An antibody Fv against a DUF2283 domain-containing protein

The binder covers a surface of strands, neighbouring loops and a little helix on a DUF2283 domain-containing protein from Bacillota. This patch offers exposed backbone and aromatic side chains, mixed with acidic and basic residues.

Target sequence: MIIVEKNEGVKINYSVDGTKLTLNDEMTLDLGKYERDFPVHIDICTNKFGFLSFGLSEKYVAQIDIPAREYQEVQNGTDEEGNPKIEMVPVAFDMDKVKLTLWSLEG

Starting Fv: VH: QVQLVQSGAEVKKPGSSVKVSCKASGGTFIDYGMHWVRQAPGQGLEWMGIIIPALYATYYNQRFKGRVTITADESTSTAYMELSSLRSEDTAVYYCARQRSPDPSKYIPAVWGQGTLVTVSS VL: DIVMTQTPLSLSVTPGQPASISCRSSQSIEDDYGTNYLHWYLQKPGQSPQLLIYEGSNRFSGVPDRFSGSGSGTDFTLKISRVEAEDVGVYYCMQSAPAPPTFGQGTKLEIK

The predicted pose of the binder on its target:
């Protein structure tokens, strides 16, 4: 993952296991299942008591940006005239391209 | 309108695992959080965790972290709770409960299943 | 974890009389917008819990208007203006302010 700190201060704890991101040992997201043919943006917010939620509070904790799914050309045999058959095949999801932006918990 | 039907009672030995199912009908499944709450005999209620199927997200009470796994199968509108390394104090009725709203009144269990008694005895 | 303390733990009420149940949180569960993260449930004998009141004072769908919730911050009250036989059971308050959500120990309501 690409880690960006938005501001100074204490940030939420996190861990990564494969395609899963866990925040504060409480909330787990399977980021591989979020990939689309367009960029995906996820806001993680909190109430003033620290209960994590999606996109409904003005206090940010983390933001996740997943790039659009990429495609590559792959030859899939030959046609009746001996020409290569080209197909567009999705590139596998790459957790290393996912950006995690962390916000200070103080504020 | 939404109804939650849970799997039947189970008797388990210490050290084993149990997986309780909760099938939703008559309402939207994937947009609503599904809570799991347990109640030991003659005792109060204890929140275990929630799954939000549309967001591929789970949130656990840290007291059960490492022992509880909550999953969902969207094709069958069914949530599951698995509790491992069972002990006698895990004897309880286990409830699933659908959240009141898909919206930010979240973490409010509203529609409850009938409960599943899990008995852990040696 | 936030501790939710209910009083009384048991009460016996003559039909038609009012009843009042108190719930106190160990910390404030009111946000800066005035939302109280406090909910009330009734568990009738042999049944699953059912939601009565959410966010301090909002009646859930189908709940009779003889049930009302009030209070803020740390102190909350559930009132039943005229107790009926169908109101017997155990009443629980629950907070959803910080994780994990926690319940009070319950208040058993009986008919005299």

Numbering is sequential along each chain. Binder residues carry the prefix VH or VL, and unprefixed residues belong to the target. All structures and binding outcomes here come from computation, not measurement.

At the start, CDR-H2 and the adjoining framework pair backbone to backbone with E26, T28 and D30. CDR-H3 meets F51 and L52, while the VL loops gather around K48, F49 and F51. Each variant is made from, and compared with, the best design so far, called the template.

1. VL D31→F replaces a CDR-L1 aspartate that only grazes K48 and F49. Following this mutation, the binder is predicted to bind far less tightly, and the template stands. The variant cannot be placed reliably on the target, so contacts offer no explanation. Perhaps the bulky ring disturbs the loop.

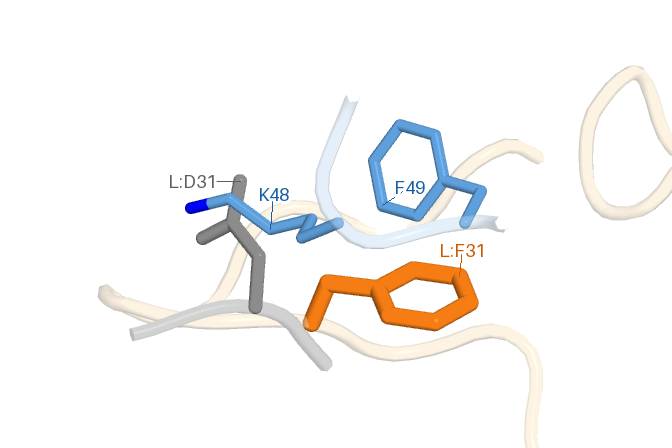
VL D31→F beside K48 and F49, with the old side chain gray, the new one orange and target residues blue. Here and below, any dashes link polar atoms that lie close in one sampled model; the description keeps to bonds found in a majority of the models.

2. VH Y56→R changes a CDR-H2 tyrosine that lies against K33 and Y34 and shares a backbone hydrogen bond with D30. With arginine, the binder likely ranks far below the template, so tyrosine stays. No dependable binding arrangement emerges. Losing the ring may cost packing, and a positive charge probably sits poorly near K33 and R36.

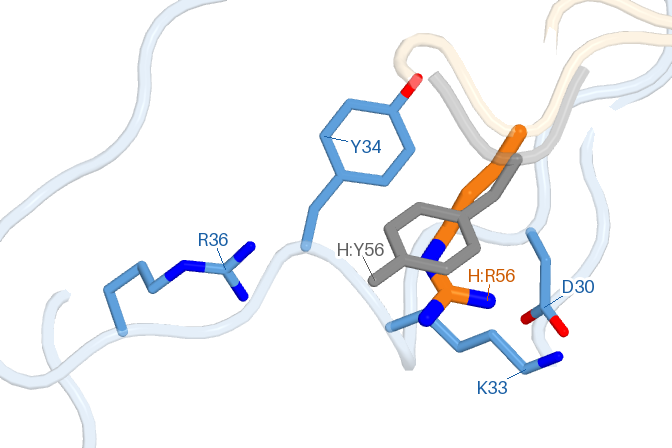
VH Y56→R, laid onto the template's pose, with D30, K33, Y34 and R36.

3. VH T58→V alters a CDR-H2 residue whose backbone pairs with the target's T28. The mutation likely favors complex formation, and this variant becomes the template. The pairing persists, and VL E30 gains a backbone hydrogen bond to K48. Valine keeps threonine's branched shape and suits extended backbone, so it may steady the segment, though the local contacts show no difference.

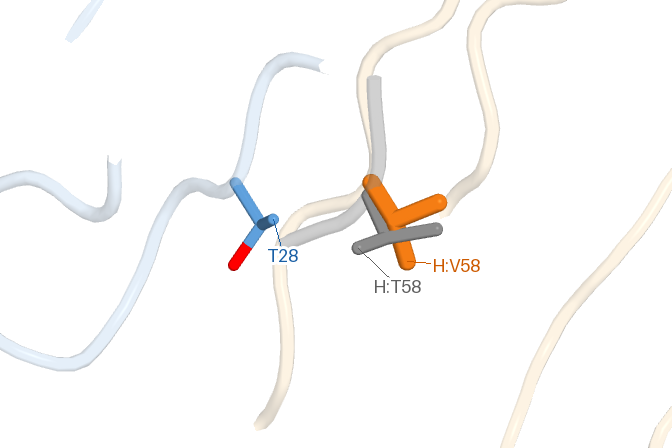
VH T58→V opposite the target's T28.

4. VL Y33→M replaces a CDR-L1 tyrosine resting against E58. As for this mutation, the binder ends up binding worse in the prediction, and tyrosine is retained. Methionine finds no lasting contact with the target, which suggests that a flexible chain cannot hold the place of the rigid ring.

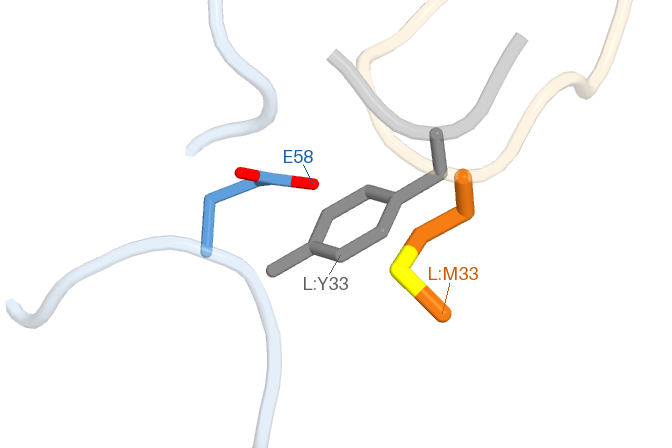
VL Y33→M near E58.

5. VH Y107→F removes the hydroxyl from a CDR-H3 residue that contacts F51 and hydrogen-bonds to the L52 backbone. Following this mutation, the binder is expected to bind more tightly, and it becomes the template. The ring still meets F51, but its hydrogen bond is gone. VL D31 now rests against F49, while VH Y59 and VH Q62 lose their contacts with E26. Nonpolar packing appears to matter more here than the hydroxyl.

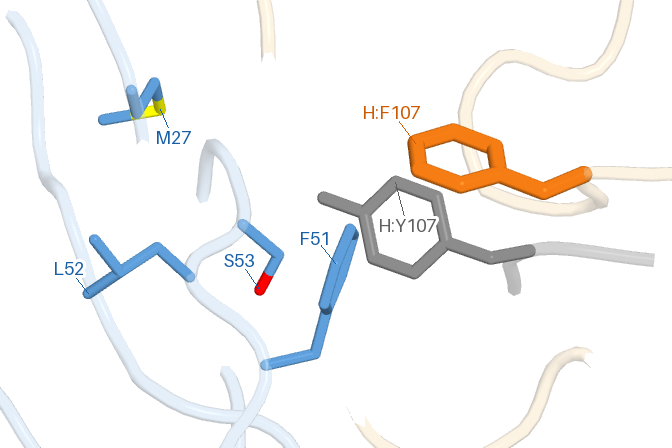
VH Y107→F with M27, F51, L52 and S53.

6. VH L55→F enlarges a CDR-H2 leucine that leans on F54 and makes a backbone hydrogen bond to Y34. With phenylalanine, the binder likely ranks far below the template, which is unchanged. The modelled complex is too uncertain to read. A flat ring may fit beside F54 less easily than leucine does.

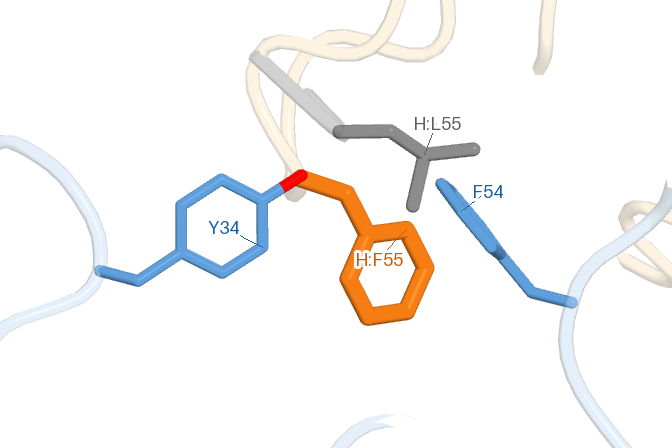
VH L55→F beside Y34 and F54.

7. VH L55→Y puts tyrosine in place of the same leucine, next to Y34 and F54. The mutation likely disfavors complex formation, so leucine stays. Tyrosine preserves both the backbone hydrogen bond and the contact with F54, leaving the decline unexplained by contacts alone.

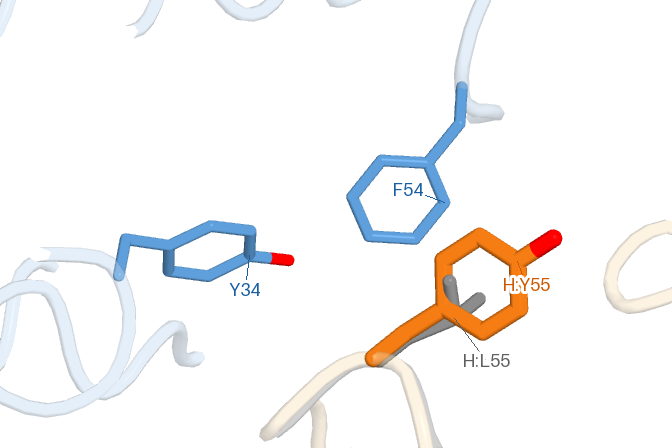
VH L55→Y beside Y34 and F54.

8. VL A99→T changes a CDR-L3 alanine that touches F51. As for this variant, it ends up with better predicted binding and becomes the template. Threonine lies against E26 instead. Elsewhere, VH Y59 leaves F51, and VH K65 loses a salt bridge with D25. A somewhat larger, polar side chain may suit the space beside E26, although the contacts do not clearly account for the gain.

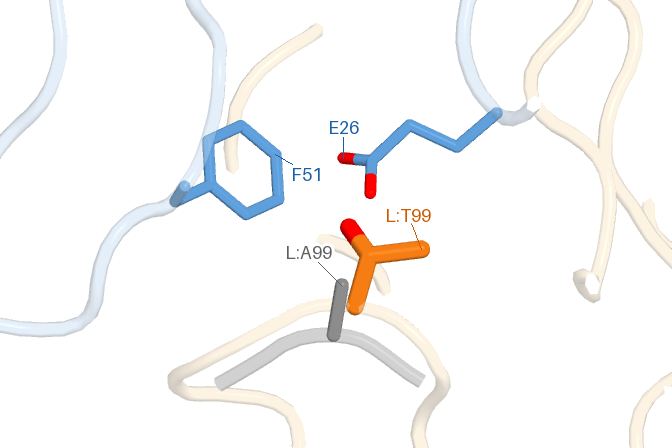
VL A99→T with E26 and F51.

9. VH L55→Y is now made on the template carrying VL T99, where leucine still contacts Y34 and F54. Following this mutation, the binder is predicted to bind about as tightly as the template, which stands. Tyrosine keeps leucine's contacts, while VL T99 gains a hydrogen bond to E26 and touches F51. These gains may offset a cost of the ring, so a mutation's effect can depend on its background.

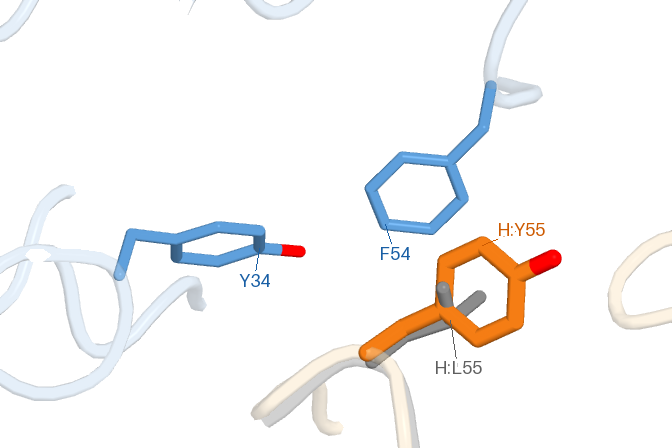
VH L55→Y in the VL T99 background, with Y34 and F54.

10. VH T28→S trims a CDR-H1 residue that has no persistent contact with the target. With serine, the binder likely ranks alongside the template, and the mutation is not carried forward. Serine does not engage the target either, so the missing methyl group probably matters little.

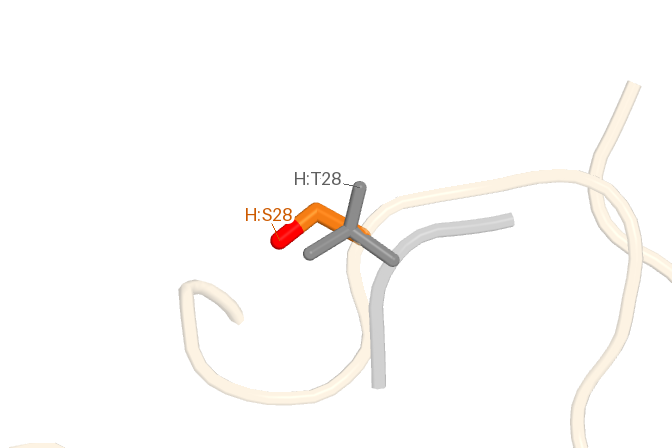
VH T28→S, with no target residue close enough to draw.

11. VH Y56→E replaces the tyrosine that pairs with D30 and lies against K33 and Y34. The mutation likely disfavors complex formation strongly, and the template is kept. Yet glutamate retains those contacts and adds a salt bridge with K33. A charge pair, which must compete with water, apparently cannot replace the broad face of a ring.

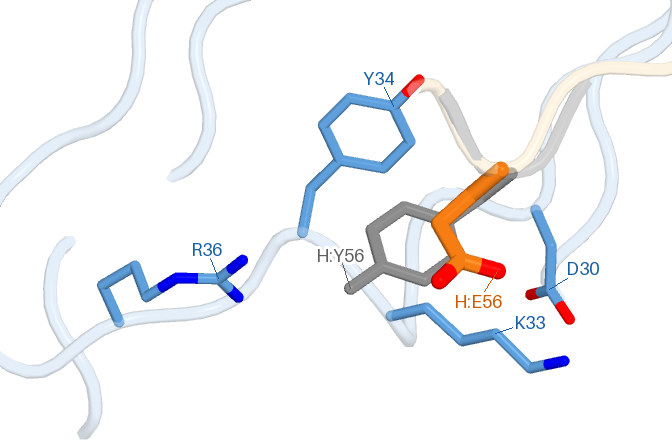
VH Y56→E with D30, K33, Y34 and R36.

12. VH L55→T puts a smaller, polar residue where leucine meets Y34 and F54. As for this mutation, the modelled binder ends up binding far worse, so leucine remains. The local contacts survive and VH S105 reaches F51, but VH Y56 loses its backbone bond with D30 and VH Y59 its packing against L52. Leucine may help seat the whole CDR-H2 segment.

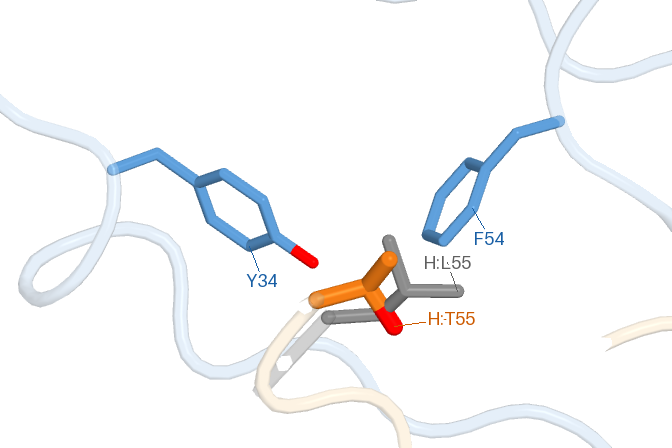
VH L55→T beside Y34 and F54.

13. VL P98→S changes a CDR-L3 proline that sits against F49. Following this mutation, the binder is expected to bind less tightly, and proline stays. Serine trades that packing for a hydrogen bond to the F49 backbone. VH Y59 and VL T99 gain contact with F51, while VL E30 loses its bond to K48. Proline's rigidity and nonpolar surface are probably worth more than the new bond.

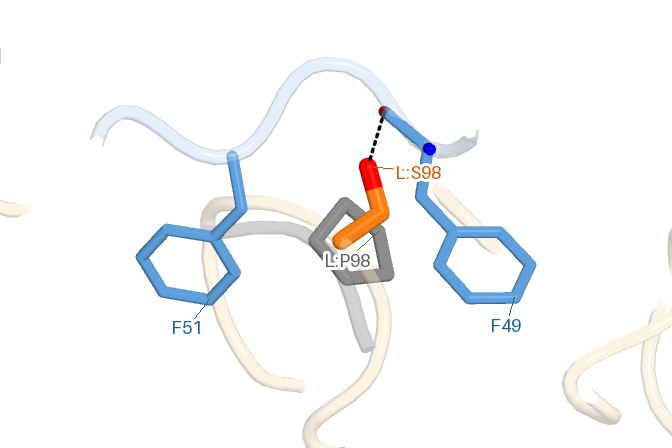
VL P98→S with F49 and F51.

14. VH P104→W replaces a CDR-H3 proline that just brushes F51. With tryptophan, the binder likely ranks level with the template, which is retained. The large ring spreads over F51, S53 and F54, and VH Y59 also meets F51. The extra packing may be cancelled by the loss of proline's restraint on the loop.

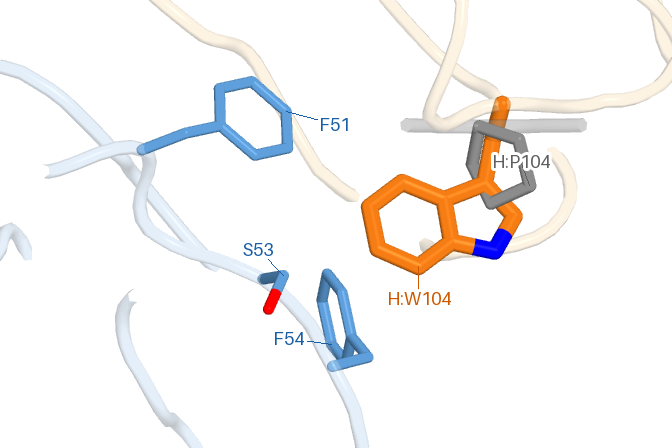
VH P104→W with F51, S53 and F54.

15. VH Y56→I substitutes a branched aliphatic residue for the tyrosine contacting D30, K33 and Y34. The mutation likely disfavors complex formation by a wide margin, and the template stands. Isoleucine still touches K33 and Y34, but the backbone bond with D30 disappears. Hydrophobicity alone seems insufficient, which again points to tyrosine's shape.

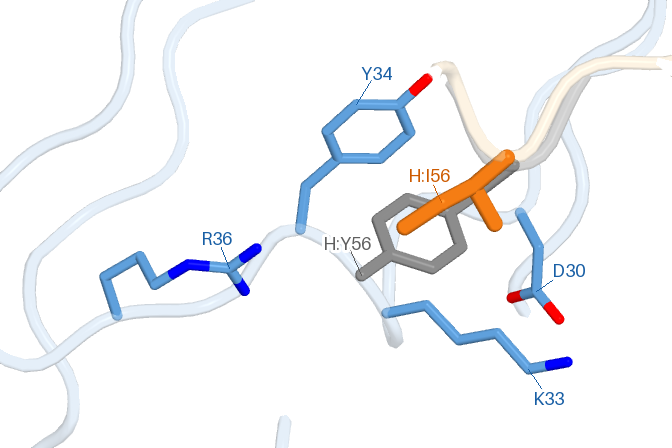
VH Y56→I with D30, K33, Y34 and R36.

The best design overall combines VH T58→V, VH Y107→F and VL A99→T. It is predicted to bind far better than the start, and its interface is modelled with confidence.

Final Fv: VH: QVQLVQSGAEVKKPGSSVKVSCKASGGTFIDYGMHWVRQAPGQGLEWMGIIIPALYAVYYNQRFKGRVTITADESTSTAYMELSSLRSEDTAVYYCARQRSPDPSKFIPAVWGQGTLVTVSS VL: DIVMTQTPLSLSVTPGQPASISCRSSQSIEDDYGTNYLHWYLQKPGQSPQLLIYEGSNRFSGVPDRFSGSGSGTDFTLKISRVEAEDVGVYYCMQSAPTPPTFGQGTKLEIK

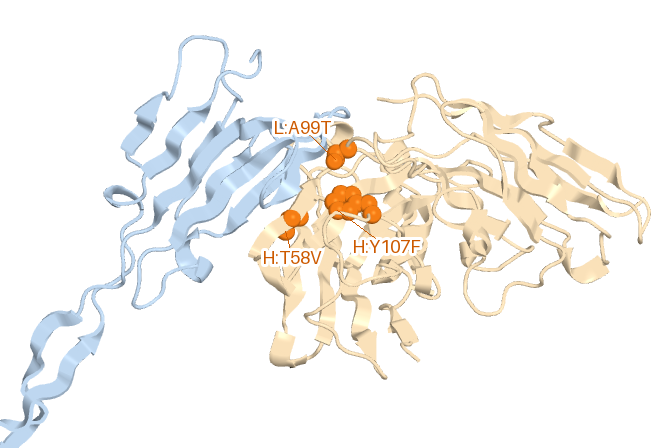
The final complex, with the target pale blue, the binder pale orange and the side chains that differ from the start as orange spheres.

Against this target, the predictions favor backbone pairing from VH positions 56, 58 and 60 to D30, T28 and E26. Along that segment they prefer tyrosine at VH 56 against K33 and Y34, and valine over threonine at VH 58. Leucine is the most dependable choice at VH 55 beside F54, with tyrosine tolerated in only one background.

Around F49 and F51, the predictions favor nonpolar rings: phenylalanine at VH 107 and proline at VL 98. Nearby they prefer threonine at VL 99, aspartate at VL 31 and tyrosine at VL 33. VH Y59 against M27 and L52, VL Y37 against F49 and the salt bridge from VL D32 to K48 also form part of the interface, though no variant tests them.

The predictions argue against arginine, glutamate or isoleucine at VH 56, phenylalanine or threonine at VH 55, and phenylalanine at VL 31. They also caution against giving up a well-fitted ring for a new salt bridge or hydrogen bond, since added contacts do not by themselves improve computed binding.